# Side-chain edits in a nanobody against a Flavobacteriaceae ABC transporter ATPase

The starting design is a nanobody modeled against a helix and a neighboring strand of an ABC transporter ATPase from Flavobacteriaceae. All structures here are computed, and the binding outcomes are predictions from them, not measurements.

Target sequence: MFTQYKELPNESRVWVYQADREFTQEEIEHVSAKALLFIENWTRHGDDLKGSFTIKYNQFLVLAVDEGFNNVSGCSIDASVRFVQELEKELQVDLMDKMNVSFKDGENINIVKLTDFQKFAKDKKITSETIVFNNMVATKADFETIWEVPASKSWHKRFLV

Starting design: DVQLVESGGGLVQPGGSLRLSCAASGFSFSNYLSGWFRQAPGKEREFIGAIQIIGGRTFYAVSVKGRFTISRDNSKNTLYLQMNSLRPEDTAVYYCAAFNIRLGSFPSIEYWGQGTLVTVSS

Predicted structure:
């Protein structure tokens, strides 16, 4: 069942999916309508999950579940992965490539392959103060506090010189 | 000064049809992803379908697909829900809603109607 994202508890489980490009306005409408339908039908063996979604920077799709209401199962997670894969096919976009790394450059969000990220860090174009996105956060609380952070506060710090 | 006003609810026999309307003022449906929710007594509000701004593509929950049709008349700034083959399980208060999904905005339901009651009973 769908609820508004702001109404979810801070301990809600989240999954962050980073697109390899910005969504268009039409694509945000499509993603939003499809996410509403997916979440409304999202279950654990016939029992409803209580969930939501949000979209950040027209590029990050976040799925969320209040596990205090009903826990996810492996089948529930597999259904959400199939949903994301359907979006990838419909939009011709990659949402699941972990080799894509985002960082801020002024007000812009740049996406590069991990190898290019490493080169930029070597060249000191990416520093400890560069804002990066820790897409591995697993709770709403962490998404709201440690997702968008300086590189020194994320797994990205291993590439800093 | 935004208003969404639903109308067309009432009592109907099982297998019957109703058409709900949602008239908007203070904003344009041509600028919002918009749709319908319903809330049965003692239950959480349920998303039942939406219509896109661009292209007018429609989306439906499995529980209503094939029986319900969403349409929009931009000249009248009105959203419609055609409900056919109604069942007792369709008894609920029906709400129209408009979503803020504009670039740079946090996606959320920005506007709600006050609702219209549909009762499906023999």
């Amino acid at each position: 069942m769908f609820t508004q994202y702001k109404e979810l508890p801070n301990e809600s489980r989240v999954w962050v999916y980073q697109a390899d490009r910005e969504f268009t306005q039409e694509e945000i409408e499509h993603v939003s309508a499809k996410a509403l339908l997916f979440i409304e039908n999202w279950t654990r063996h016939g029992d409803d999950l209580k969930g939501s979604f949000t979209i950040k920077y027209n590029q990050f799709l976040v799925l969320a579940v209040d596990e205090g209401f009903n826990n996810v199962s492996g089948c529930s997670i597999d259904a959400s992965v199939r949903f994301v894969q359907e979006l990838e096919k419909e939009l011709q976009v990659d949402l699941m490539d972990k080799m894509n790394v985002s960082f801020k450059d002024g007000e812009n969000i740049n996406i590069v392959k991990l190898t290019d990220f490493q080169k930029f860090a070597k060249d000191k174009k990416i520093t400890s103060e560069t804002i990066v996105f820790n897409n591995m956060v697993a709770t709403k609380a962490d998404f709201e506090t440690i997702w968008e952070v300086p590189a020194s506060k994320s797994w990205h710090k291993r590439f800093l010189v | 000064d935004v208003q969404l006003v639903e109308s067309g609810g009432g009592l109907v026999q099982p297998g019957g049809s109703l058409r709900l309307s949602c008239a908007a003022s203070g904003f344009s449906f041509s600028n919002y992803l918009s749709g319908w929710f319903r809330q049965a007594p003692g239950k959480e509000r349920e998303f039942i379908g939406a219509i896109q701004i661009i292209g007018g593509r429609t989306f439906y929950a499995v529980s209503v697909k094939g029986r319900f049709t969403i349409s929009r008349d931009n000249s009248k700034n009105t959203l419609y829900l055609q409900m056919n083959s109604l069942r007792p399980e369709d008894t609920a208060v029906y709400y129209c809603a408009a979503f803020n999904i504009r670039l740079g905005s946090f996606p959320s339901i920005e506007y709600w109607g006050q609702g219209t009651l549909v009762t499906v009973s023999s």

Numbering runs sequentially along each chain, without an antibody scheme. The binder's CDR2 covers the early turns of the helix, with Q52, I53 and I54 gathered around target E29 and R57 hydrogen-bonded to target H30. Farther along, binder F59, F99 and framework F47 lie against target A33, L36 and L37. CDR3 crosses from the helix to the strand at target T54 and I55, then reaches the target's N-terminal segment, which framework F37 and E44 also touch. Each variant is compared with the incumbent, the best design up to that point.

## I54K

Computed against the incumbent, I54K is strongly negative for binding. In CDR2, I54 rests on target E26 and makes a backbone hydrogen bond to target E29. Lysine might seem a natural partner for two glutamates, but the variant has no reliable docked position. Losing the nonpolar contact may matter, though there are no new contacts to check that against.

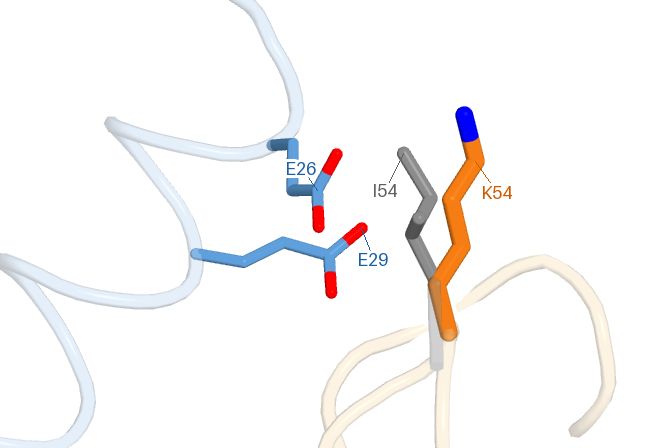
I54K beside target E26 and E29, with the old side chain in gray, the new one in orange and target residues in blue. Each close-up shows one of several predicted models, with close polar atoms joined by dashes; a bond that most other predictions lack is treated as absent in the text.

## F59I

The edit modeled here is F59I, and it appears to impair binding. The CDR2 phenylalanine spans target H30, A33, K34 and L37 along the helix. Isoleucine keeps A33 and L37 but gives up H30 and K34, suggesting that hydrophobicity alone is not enough and that the ring's breadth is useful.

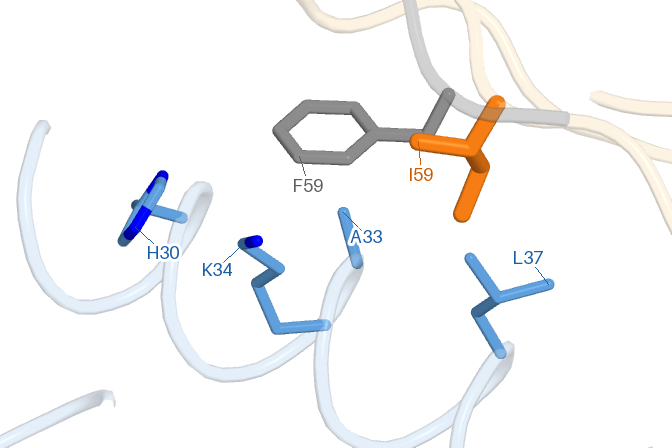
F59I with target H30, A33, K34 and L37.

## I101R+I109L

Predicted affinity after I101R+I109L is greatly reduced. In the incumbent's CDR3, I101 lies against target I28 and E29, while I109 contacts target Q4 and makes a backbone hydrogen bond to it. The variant cannot be placed with confidence. A long, charged arginine may fit poorly beside I28, but the two edits cannot be judged separately.

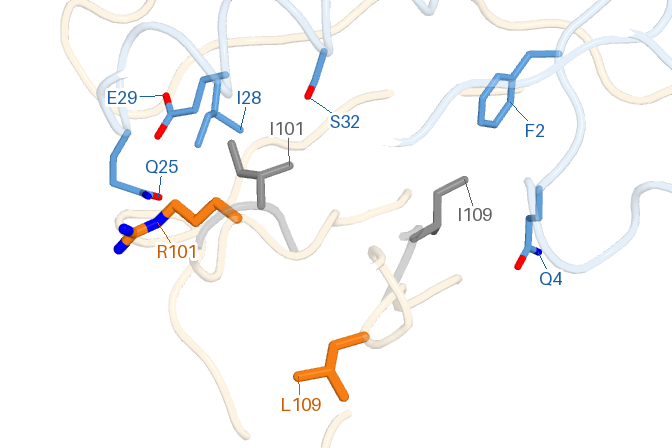
I101R+I109L with target F2, Q4, Q25, I28, E29 and S32.

## F106D

F106D computes as positive for binding relative to the incumbent. The CDR3 phenylalanine sits on target Y5 and T54; aspartate instead lies against K56 on the target strand and forms a salt bridge with it. Elsewhere, binder L33 gains contact with target S32 and A33, and binder L103 with target Q25. The charge pair plausibly helps seat the loops. F106D is carried forward into the new incumbent.

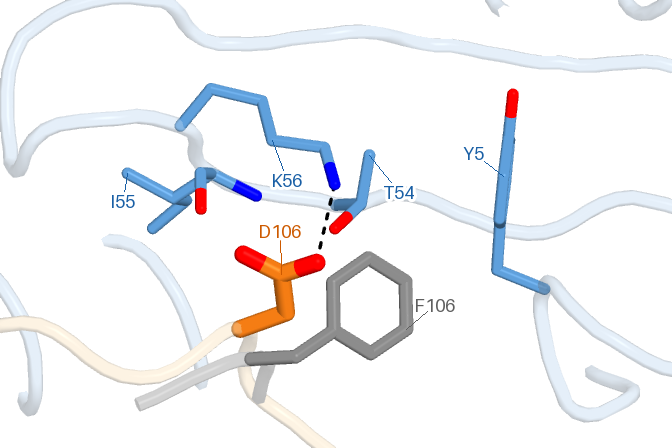
F106D with target Y5, T54, I55 and K56.

## L33N

When L33N is modeled, it appears to impair binding severely. The CDR1 leucine covers the small helix residues S32 and A33 of the target, and with asparagine no dependable complex emerges. A shorter, polar amide is probably a poor substitute in a spot partly shielded from water.

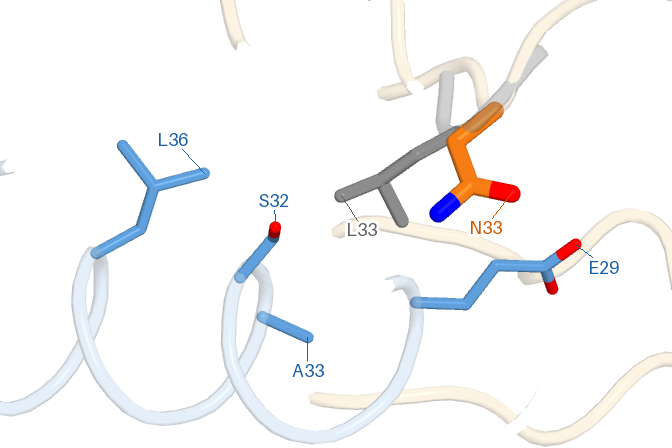
L33N with target E29, S32, A33 and L36.

## I109M

Expected affinity after I109M falls sharply. Methionine keeps no stable hold on the target, so both the packing and the backbone hydrogen bond at target Q4 disappear. Binder D106 also loses its salt bridge to target K56, and binder L33 leaves target A33. Hydrogen bonds gained from binder Q52 to the target E26 backbone and from binder R57 to target H30 do not compensate. The branched isoleucine may brace this end of CDR3.

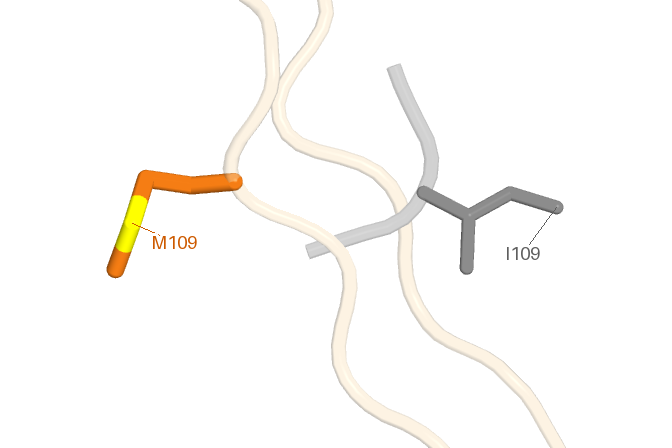
I109M, with the old binder superimposed on the new pose.

## G104M

Set against the incumbent, G104M is computed to be negative for binding. This CDR3 glycine makes a backbone hydrogen bond to target N58, which methionine trades for contact with target Y57. The Q52 and R57 hydrogen bonds from the binder appear again, but binder L33 comes off target S32 and A33. Adding a side chain may disturb the loop's close approach to N58.

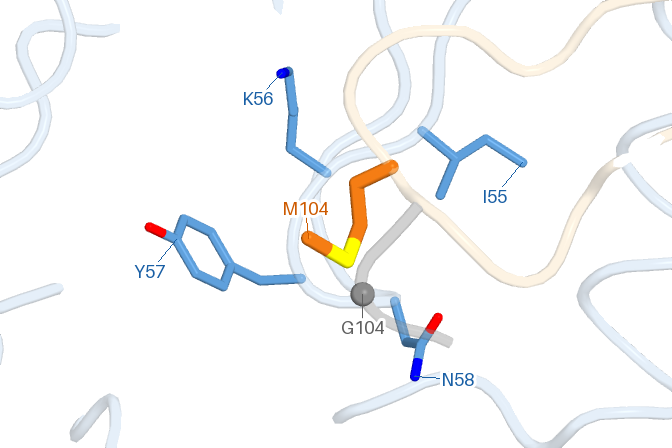
G104M near target I55, K56, Y57 and N58, with the old binder superimposed on the new pose.

## D106K

The model in this case carries D106K, and binding appears to weaken. The salt bridge to target K56 is gone, and the new lysine only grazes target Y5, T54 and E144. Binder L33 also loses target S32. With aspartate ahead of both phenylalanine and lysine, charge complementarity to K56 is the simplest reading of this position.

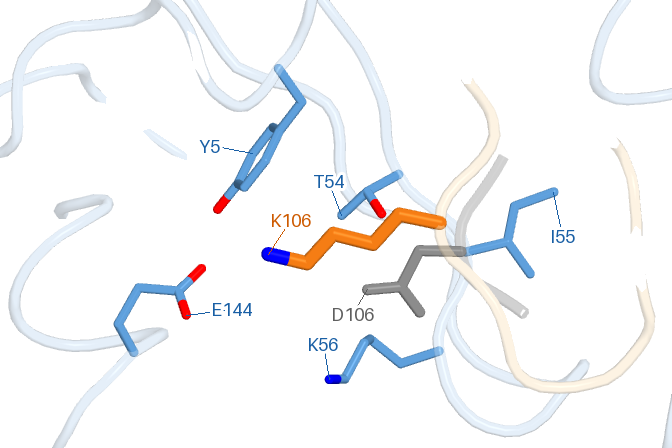
D106K with target Y5, T54, I55, K56 and E144.

## L103F+G104Y

After L103F+G104Y, predicted affinity is much lower. Binder L103 lies against target Q25 and N58, and backbone hydrogen bonds tie it to Q25 and binder G104 to N58. Both bonds vanish: phenylalanine keeps only the N58 contact, and tyrosine merely brushes target E22 and N58. Binder L33 loses its helix contacts too. Two adjacent rings may be too bulky here, though the share of each is unresolved.

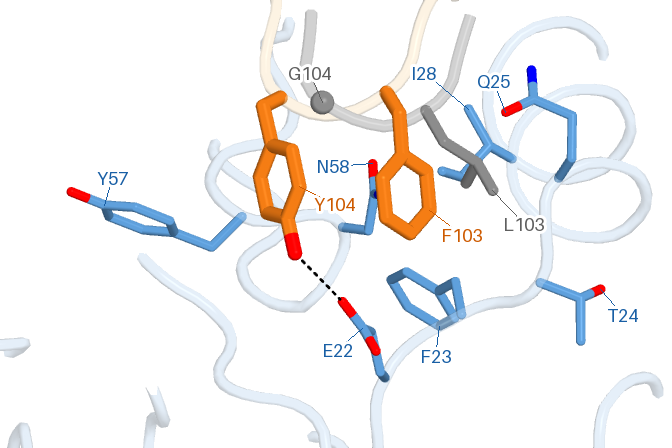
L103F+G104Y with target residues including E22, Q25, Y57 and N58.

## L33Q

In the computed comparison with the incumbent, L33Q is negative for binding. Glutamine leaves target S32 and A33 for E29, lying against it and hydrogen-bonding to its backbone, while framework F37 loses target F2. The new bond may not repay the cost of stripping water from an amide.

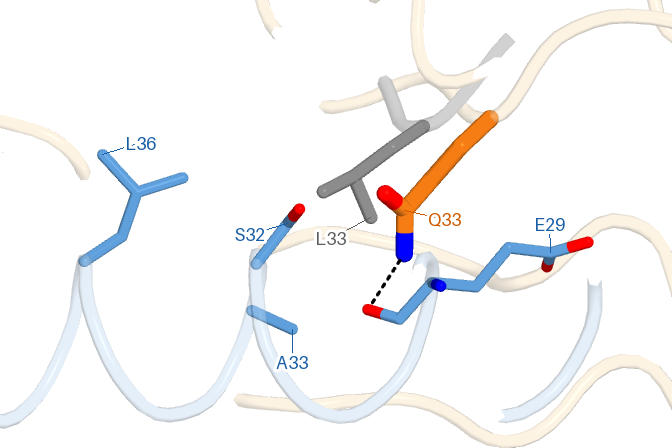
L33Q with target E29, S32, A33 and L36.

## G104D

As modeled, G104D appears to impair binding. Aspartate loses glycine's hydrogen bond to target N58 and finds no lasting partner. Backbone hydrogen bonds from binder F47 to target E40 and from binder I101 to target Q25 also go, despite some gains in CDR2 and at binder P107. Since nonpolar and acidic replacements both lose ground, glycine's small size or backbone freedom is probably what counts.

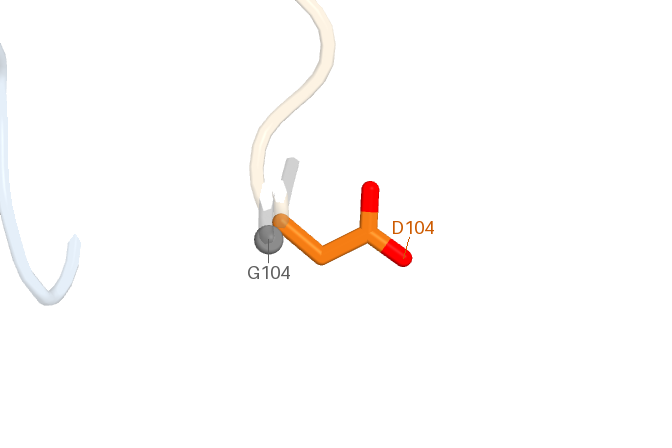
G104D, with the old binder overlaid on the new pose.

## L33I

Predicted affinity after L33I drops steeply. Leucine lies on target S32 and A33, yet its isomer yields no trustworthy pose. Hydrophobicity is nearly unchanged, which points to shape: isoleucine branches right beside the backbone, where there may be little room.

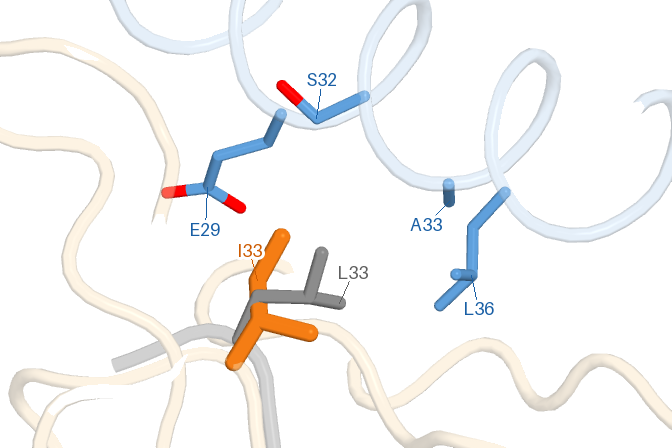
L33I with target E29, S32, A33 and L36.

## S108P

S108P computes as heavily negative for binding against the incumbent. The CDR3 serine only skims target Q4, and proline does no more at target T54. The losses lie elsewhere, as binder P107 lifts off target F53 and I55 and binder L33 loses target A33. A second consecutive proline likely restricts the backbone in a way that unseats the first.

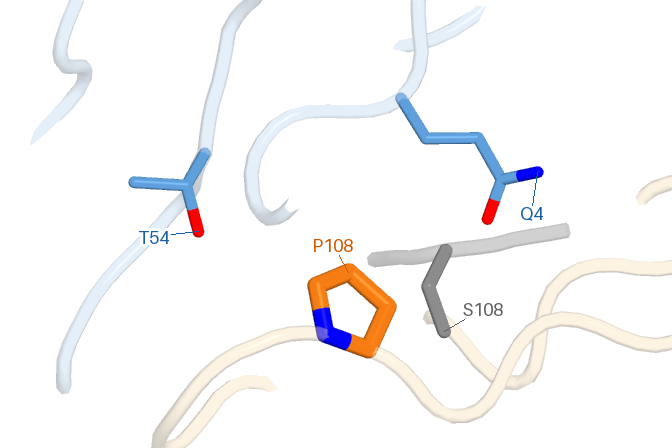
S108P with target Q4 and T54.

## L103Y+I109T

The pair modeled here is L103Y+I109T, and it appears to weaken binding greatly. Tyrosine keeps the backbone hydrogen bond to target Q25 and the contact with target N58, and adds a hydrogen bond to target E22, but lacks leucine's packing against Q25. Threonine lets go of target Q4, which binder E110 now touches. The loss at position 109 echoes I109M and makes I109T a suspect, although neither edit is tested alone.

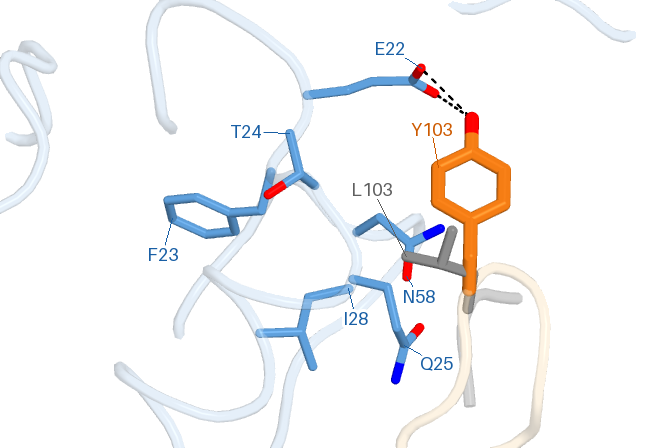
L103Y with target E22, F23, T24, Q25, I28 and N58.

## R102Y

Expected affinity after R102Y is far lower. Arginine and tyrosine alike make only glancing contact with target Q25, so the local contacts do not explain the result. Binder L33 does lose target S32 and A33, hinting that this CDR3 residue influences how the neighboring loops sit.

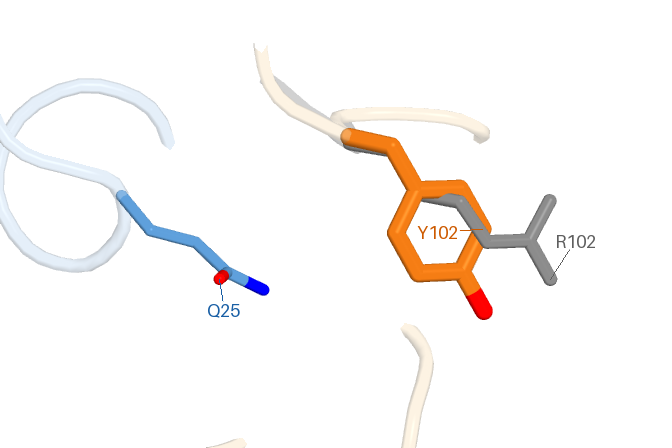
R102Y beside target Q25.

## L33M

Computed against the incumbent, L33M is positive for binding. Methionine lies against target E29 in place of S32 and A33. Binder Q52 gains a hydrogen bond to the target E26 backbone, binder I109 picks up target F2 as binder F37 releases it, and binder E46 no longer sits near the like-charged target E40.

Glutamine also reaches E29 but fares worse than leucine, so reach alone is insufficient. Taken with asparagine and isoleucine, this suggests a preference for a long, nonpolar side chain that is slim near the backbone. L33M joins F106D in the incumbent.

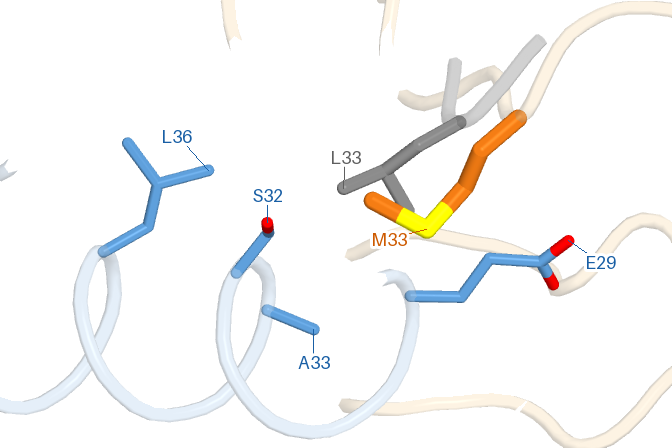
L33M with target E29, S32, A33 and L36.

## Q52T+I101V

Modeled together, Q52T+I101V appear to enhance binding. Both smaller side chains stay against target E29, and valine preserves the backbone hydrogen bond to target Q25. Threonine gives up the hydrogen bond to the target E26 backbone, and binder I109 loses target F2, so the contacts do not account for the gain. Less crowding around E29 is possible, but neither edit can take the credit alone. Both are carried forward.

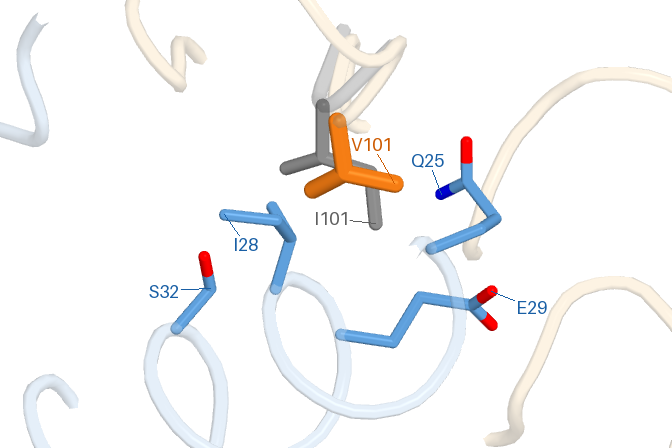
I101V with target Q25, I28, E29 and S32.

## L33M+Q52T+I101V+F106D

The best design in the series combines these four edits. It is predicted to bind far better than the starting design, and its interface is modeled with confidence.

Final design: DVQLVESGGGLVQPGGSLRLSCAASGFSFSNYMSGWFRQAPGKEREFIGAITIIGGRTFYAVSVKGRFTISRDNSKNTLYLQMNSLRPEDTAVYYCAAFNVRLGSDPSIEYWGQGTLVTVSS

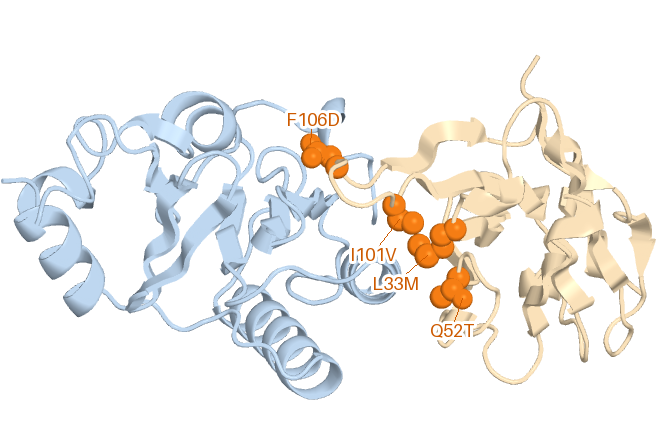
The whole final complex, with the target in pale blue, the binder in pale orange and the side chains that differ from the start as orange spheres.

## What this target wants from a binder

On the helix, the predictions favor a close fit around target E29: flexible, nonpolar methionine at binder position 33, the compact pair T52 and V101, and a backbone hydrogen bond from I53. Farther along, a broad aromatic ring is preferred to isoleucine at binder position 59. Binder F47 and F99 cover target L36, although neither is varied here.

On the strand and adjoining loops, they favor an acidic side chain at binder position 106 opposite target K56, with binder P107 seated on target F53 and I55. Leucine at 103, glycine at 104 and isoleucine at 109 support CDR3's backbone hydrogen bonds to target Q25, N58 and Q4, respectively.

In the binder, the predictions disfavor amides or isoleucine at 33, lysine at 54 or 106, added bulk at 104, tyrosine at 102 and proline at 108. Every variant that replaces L103 or I109 also fares much worse, though only I109M is isolated. Overall, they favor keeping the loops seated over adding individual contacts, which calls for care even at residues that hardly meet the target.